A site made largely of loops poses a double chemical problem: a binder must cover its nonpolar side chains while leaving the polar backbone between them with hydrogen-bond partners, whether water or protein. The site here belonged to Leucine-rich repeat and calponin homology domain-containing protein 1-like, from Neoptera, and the shown sequence may be a single domain. All structures and binding outcomes were computed rather than measured.

Target: MAVLTNMNLTSQSQVHLARSLERILEEAHLSGELNLSGRKLKDFPNSGGKYDLSDSVIVDLSKNRFIELPLEITNFWSLERLSCHHNNIKSVPDSVLFLQSLIYLDLS

The starting design, a helical minibinder of 81 residues: MSEEEEEEKVIKRMLKNARIIVEAVREYLEDQGKPDLAEELQEKVDELFEEAEKTDDPEKQRELAKKMNKILLDAIKKANQ

Modelled complex:
Amino acid sequence: MAVLTNMNLTSQSQVHLARSLERILEEAHLSGELNLSGRKLKDFPNSGGKYDLSDSVIVDLSKNRFIELPLEITNFWSLERLSCHHNNIKSVPDSVLFLQSLIYLDLS
Amino acid sequence: MSEEEEEEKVIKRMLKNARIIVEAVREYLEDQGKPDLAEELQEKVDELFEEAEKTDDPEKQRELAKKMNKILLDAIKKANQ
Repeated sequence: MAVLTNMNLTSQSQVHLARSLERILEEAHLSGELNLSGRKLKDFPNSGGKYDLSDSVIVDLSKNRFIELPLEITNFWSLERLSCHHNNIKSVPDSVLFLQSLIYLDLS
Repeated sequence: MSEEEEEEKVIKRMLKNARIIVEAVREYLEDQGKPDLAEELQEKVDELFEEAEKTDDPEKQRELAKKMNKILLDAIKKANQ
């Protein structure tokens, strides 16, 4: 809601960025691979339920601005590889131990 | 596969997952300039891993996994202080 308000006050480049992110989420929904690397994110993107990402197998959150590993990924029961390096991680949710398919985790 | 065998596989996967998370947290602590916390974390969880490997009791293994999770969370909290 607040993000859309800011887009109404901003340039066309802000609109293009939102469309690019939506395409990434759509492709991840189809492929099971979510690549959000290098996108200056502080929060996990919210598609308003338009794309179900819970069956994602590979998630790359590297080179963003996350302070905490997002709670959204703790519901990703098929997640095998999670990269979150080059962020500012200070907190990890206790539910990460329930990611039973996990084989790779990078928090550096 | 029986229900007992399926539960045993899940618990062994939880313990394997805990090893992966411990390694990631150790590297995080070392990157934050806190190698003593990383060593303390490793020592505490190694004791629990050894205990978990000596038992076939799924309730005991589950209890040990919960203890490992608490140790991991405590180490992250200390790193953030």

Each variant was made from, and compared with, the best design so far, called the incumbent. Substitutions always refer to the binder.

## Variant 1: I20F

I20F, in helix 1, underperformed the starting design in silico. Neither had a reliable pose on the target, so contacts could not explain the cost of the aromatic ring.

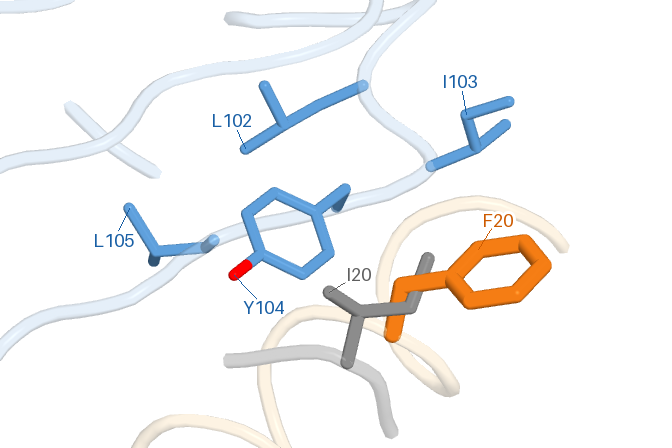
I20F near target L102, I103, Y104 and L105, with the old side chain gray, the new one orange and target residues blue. In every panel, a dashed line is a polar contact in that particular model; the text follows the consensus of the predictions, so the two can differ.

## Variant 2: A24D+D31W

A24D+D31W was predicted to impair binding. The pair added a charge and exchanged another for a bulky ring in helix 1, but the pose remained uncertain and neither could be blamed individually.

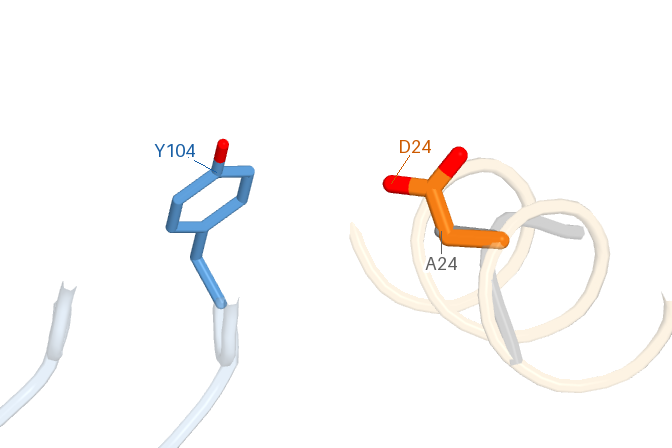
A24D near target Y104, with the old binder laid onto the new pose.

## Variant 3: A65E

A65E, in helix 3, left predicted binding essentially unchanged. With the acidic side chain there was still no dependable pose, and the starting design remained the incumbent.

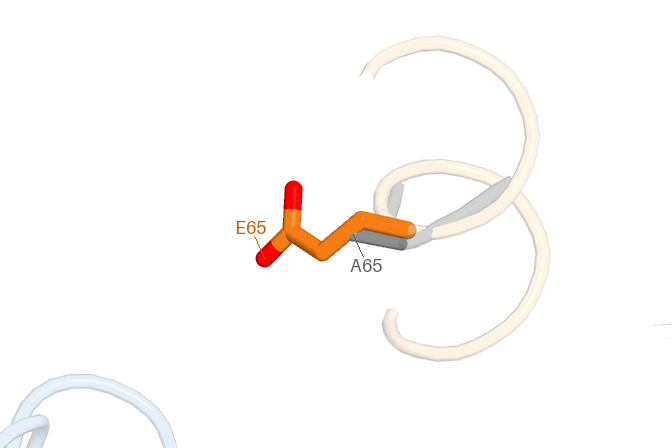
A65E with the old binder laid onto the new pose and no target residue close enough to draw.

## Variant 4: L72V

L72V was predicted to improve binding greatly and became the incumbent. A pose could now be defined, yet V72, in helix 3, made no consistent target contact. The benefit was probably indirect, with the shorter side chain perhaps letting the helices settle against the target.

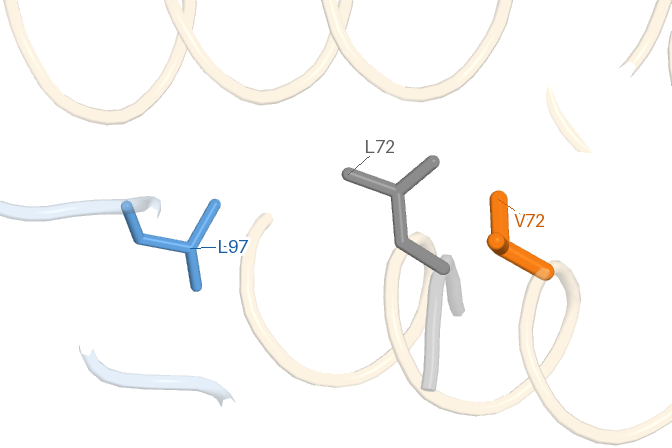
L72V near target L97.

## Variant 5: I76V

I76V underperformed in silico and was set aside. Both side chains at this helix 3 position lay against target K90, so the contacts offered no clear explanation.

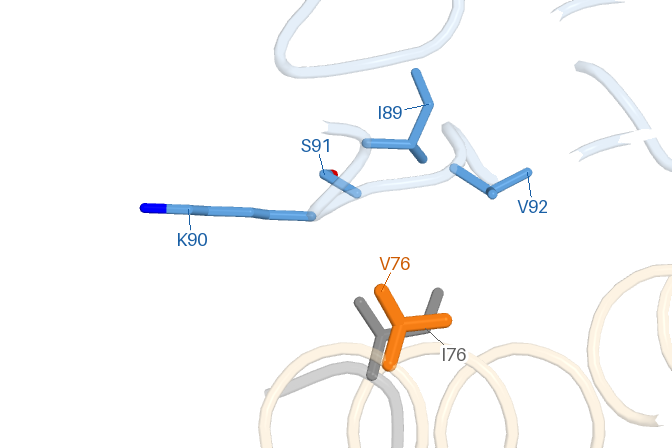
I76V near target I89, K90, S91 and V92.

## Variant 6: A24G

A24G was predicted to impair binding. Binder A24 had packed against target L105 and L107, which glycine only grazed. The pose moved, and binder R13 lost its contacts with target Q100 and S101, though others formed. The alanine methyl probably helped both to cover the leucines and to stabilize helix 1.

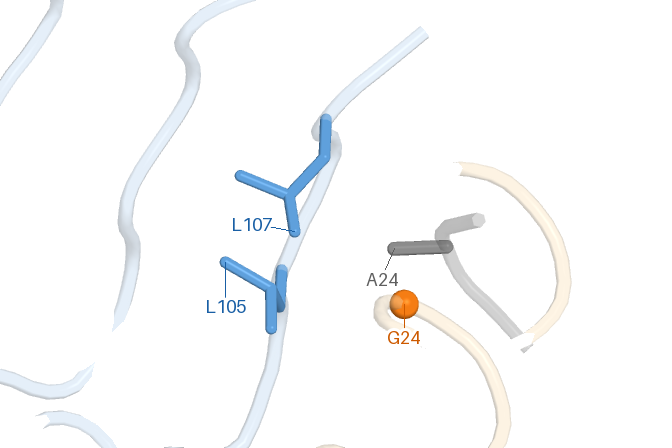
A24G near target L105 and L107.

## Variant 7: L73A+K77T

L73A+K77T outperformed the incumbent in silico, and both substitutions were carried forward. Binder L73 had rested on target S91 and V92, whereas A73 made no lasting contact, nor did either residue at position 77. Less bulk on helix 3 may have eased the fit, but the two effects could not be separated.

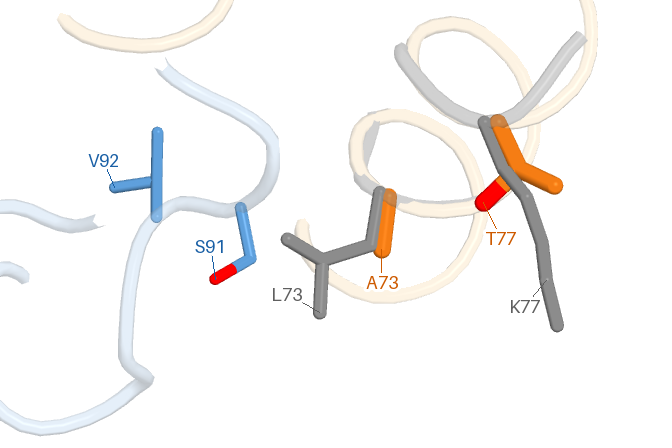
L73A+K77T near target S91 and V92.

## Variant 8: I76V

On the updated incumbent, I76V was again predicted to impair binding. Valine now reached target S91 and V92 as well as K90, and new contacts formed with target L97 and D94. However, binder R13 lost its hydrogen bonds to the backbone of target Q100 and L102, which may have outweighed those gains.

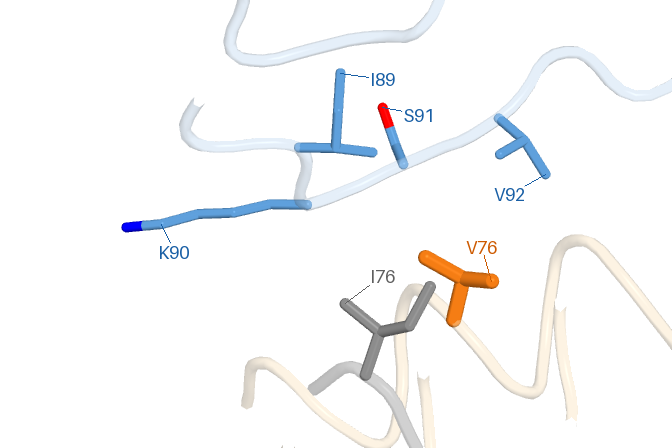
I76V beside target I89, K90, S91 and V92.

## Variant 9: R13L

R13L made no appreciable difference in silico and was not kept. Leucine exchanged the arginine's backbone hydrogen bonds for packing on target F98, L99 and Q100. Binder K16 took over the bond to target L102 and binder V10 reached F98, apparently compensating.

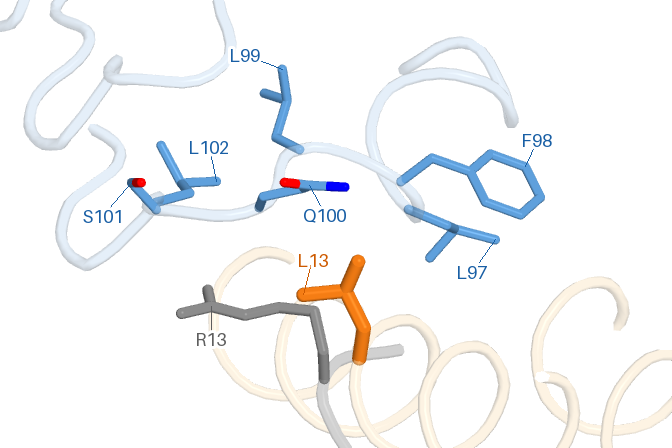
R13L near the target stretch from L97 to L102.

## Variant 10: N69G+I76V

N69G+I76V was predicted to improve binding, and the pair entered the incumbent. Binder N69 had hydrogen-bonded to target D94 and the V92 backbone, while glycine only brushed D94 and L97. V76 packed on target K90, S91 and V92, and binder I21 gained target L102 and L105, although R13 again lost its backbone bonds.

Because I76V alone had underperformed on the same parent, N69G made the difference in this background. Removing the side chain plausibly allowed closer nonpolar packing that was worth more than the hydrogen bonds.

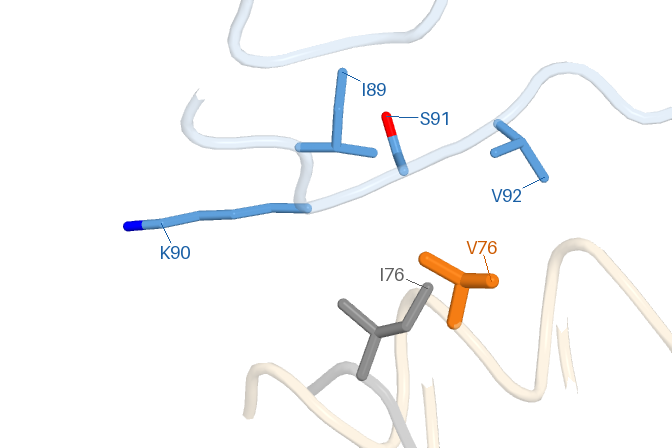
I76V, one of the two substitutions, near target I89, K90, S91 and V92.

## Variant 11: I21A+G69D

I21A+G69D underperformed by a wide margin in silico. Binder I21 had packed against target V96, L97, L102 and L105, but alanine scarcely reached V96 and L105. D69 touched target L97 while placing a negative charge beside target D94. Lost hydrophobic burial and charge repulsion were both plausible causes, and the return of the R13 backbone bonds did not rescue the pair.

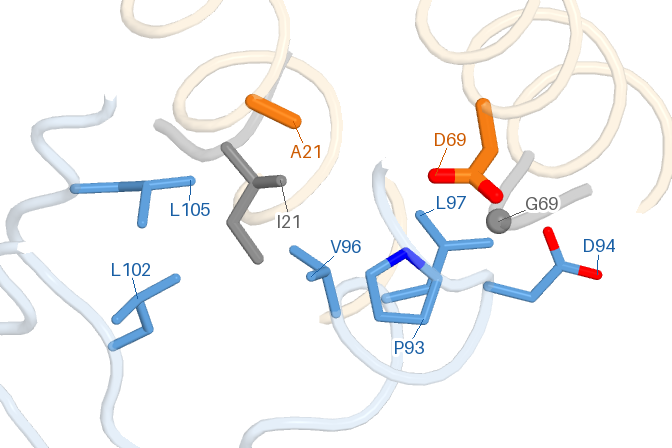
I21A+G69D near target P93, D94, V96, L97, L102 and L105.

## Variant 12: N17S

N17S, in helix 1, outperformed the incumbent in silico and replaced it. Asparagine had hydrogen-bonded to the backbone of target L99 and Q100; serine bonded to L99 and L102 and added packing on L102. Elsewhere, binder I20 gained target Y104, and binder N80 bonded to the target K90 backbone. The short hydroxyl side chain seemed to let this loop sit closer.

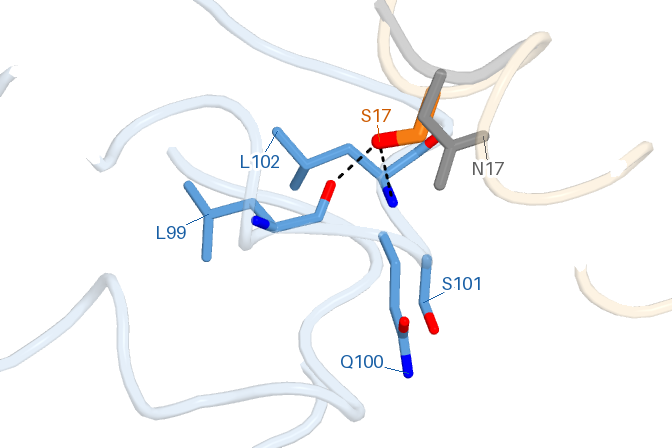
N17S near target L99, Q100, S101 and L102.

## Variant 13: R62F

R62F had a negligible effect on predicted binding and was not adopted. The ring, on helix 3, packed against target F98 where arginine had made no stable contact, so an additional aromatic contact did not by itself bring a gain.

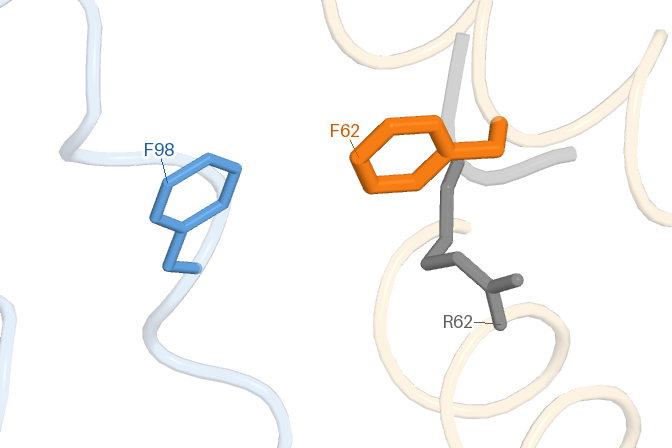
R62F near target F98.

## Variant 14: A65N

A65N was predicted to improve binding and was retained. Alanine had only skimmed target L97, whereas asparagine packed against it and hydrogen-bonded to its backbone. Binder A18 also regained L97. These gains apparently outweighed a new close approach between binder D74 and the similarly charged target D94. The earlier A65E, tested without a reliable pose, offered no fair comparison.

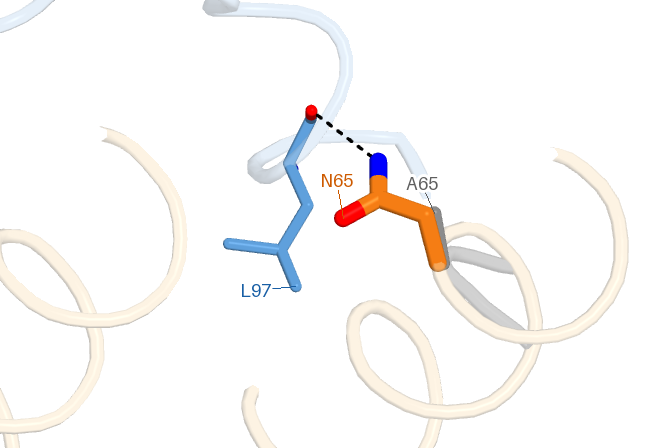
A65N near target L97.

## Variant 15: S17W

S17W underperformed in silico. Tryptophan packed on target L99, Q100 and L102 and bonded to the L97 backbone, but gave up serine's bonds to L99 and L102. Binder R13 and M14 also lost contacts with this loop, suggesting that the ring was too bulky for a close fit.

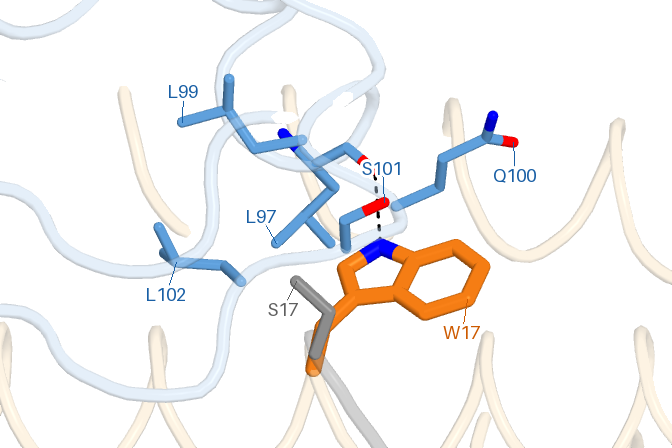
S17W near target L97, L99, Q100, S101 and L102.

## Variant 16: A18R+V76N

A18R+V76N was predicted to impair binding severely. Packing by binder A18 on target L97, and by V76 on target S91 and V92, gave way to hydrogen bonds: R18 to the L97 backbone, and N76 to D94 and the V92 backbone. The pose shifted, binder I21 lost target V96 and L105, and binder Y28 lost its bond to the target I89 backbone. Together, the polar replacements probably disrupted the nonpolar fit.

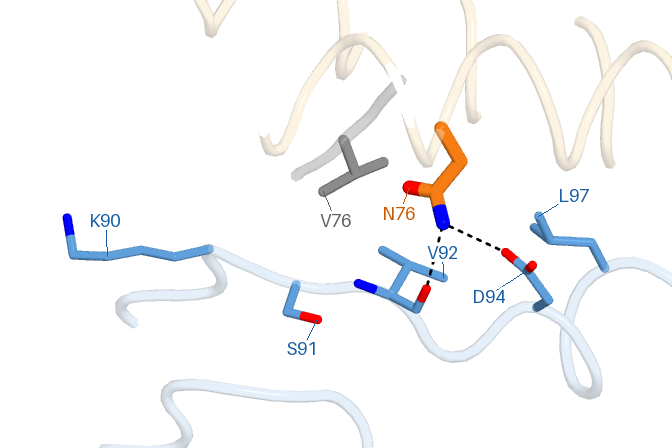
V76N, one of the two substitutions, near target K90, S91, V92, D94 and L97.

## Variant 17: A73V+N80A

A73V+N80A fell far below the incumbent in silico. Valine touched target V92 and D94, as alanine had by this stage. A80 still packed on target K90 but could not supply asparagine's hydrogen bond to its backbone, and several helix 1 contacts disappeared. The missing bond, crowding at position 73, or both could have been responsible.

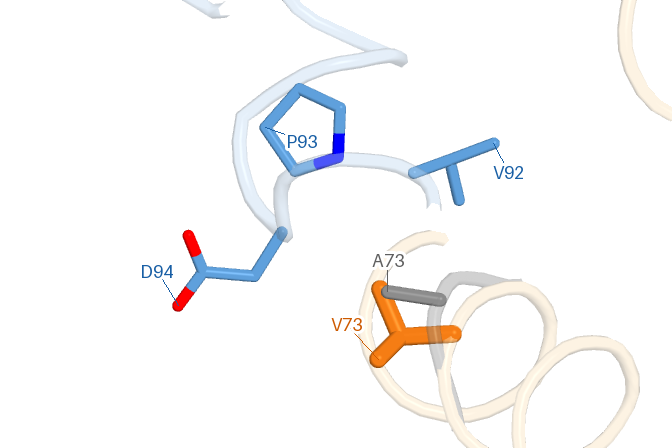
A73V, one of the two substitutions, near target V92, P93 and D94.

## Variant 18: S17N

The reversion S17N was predicted to impair binding. Asparagine bonded to the backbone of target L99 and Q100 again, losing serine's contacts with S101 and L102. Binder I20 lost target Y104 and binder N65 lost its bond to target L97, supporting the inference that position 17 needed to be short.

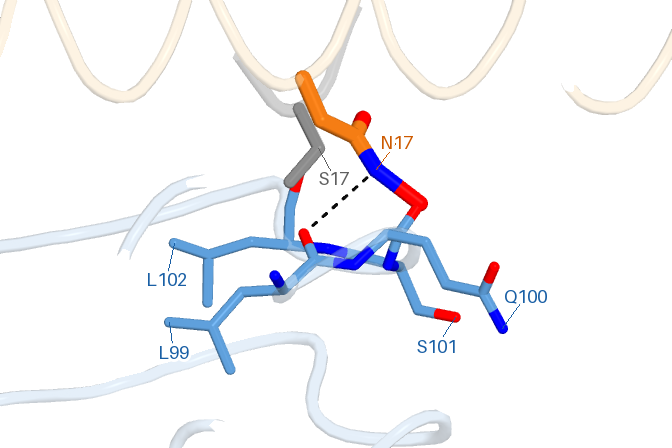
S17N near target L99, Q100, S101 and L102.

## The resulting design

The best design overall was variant 14, carrying N17S+A65N+N69G+L72V+L73A+I76V+K77T. It greatly outperformed the starting design in silico and had a confidently predicted interface.

Its sequence: MSEEEEEEKVIKRMLKSARIIVEAVREYLEDQGKPDLAEELQEKVDELFEEAEKTDDPEKQRELNKKMGKIVADAVTKANQ

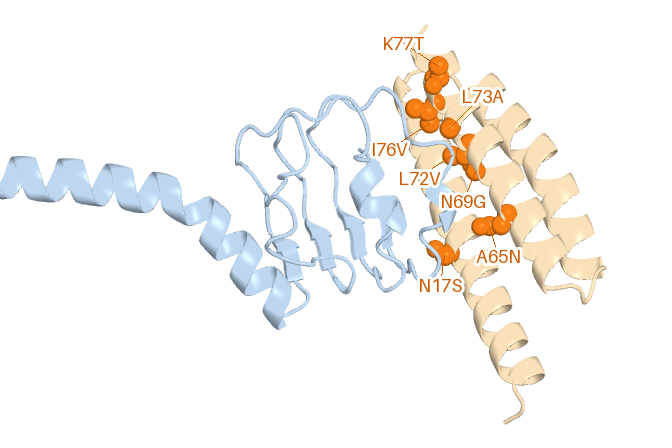
The final complex, with the target pale blue, the binder pale orange and side chains that differ from the start as orange spheres.

## What this target wants

The predictions favored nonpolar packing from helices 1 and 3. Binder I21 covered target V96, L97, L102 and L105, flanked by A18 on L97, I20 on I103 and Y104, and A24 on L105. On helix 3 they favored compact residues: V72 against target V96, A73 against V92 and D94, and V76 against S91 and V92. Valine at 76 was part of a gain only alongside G69.

The favored polar contacts were to the target backbone: binder S17 to L99 and L102, N65 to L97, N80 to K90, and Y28 to I89. Support was most direct for serine at 17 and asparagine at 65, while the hydrophobic replacements at 13 and 62 brought no predicted gain.

The predictions argued against larger side chains at 17 and glycine at 24. On the evidence of paired substitutions only, they also disfavored shrinking I21, placing an acid at 69 beside target D94, making positions 18 and 76 polar, and enlarging A73 while removing the N80 amide.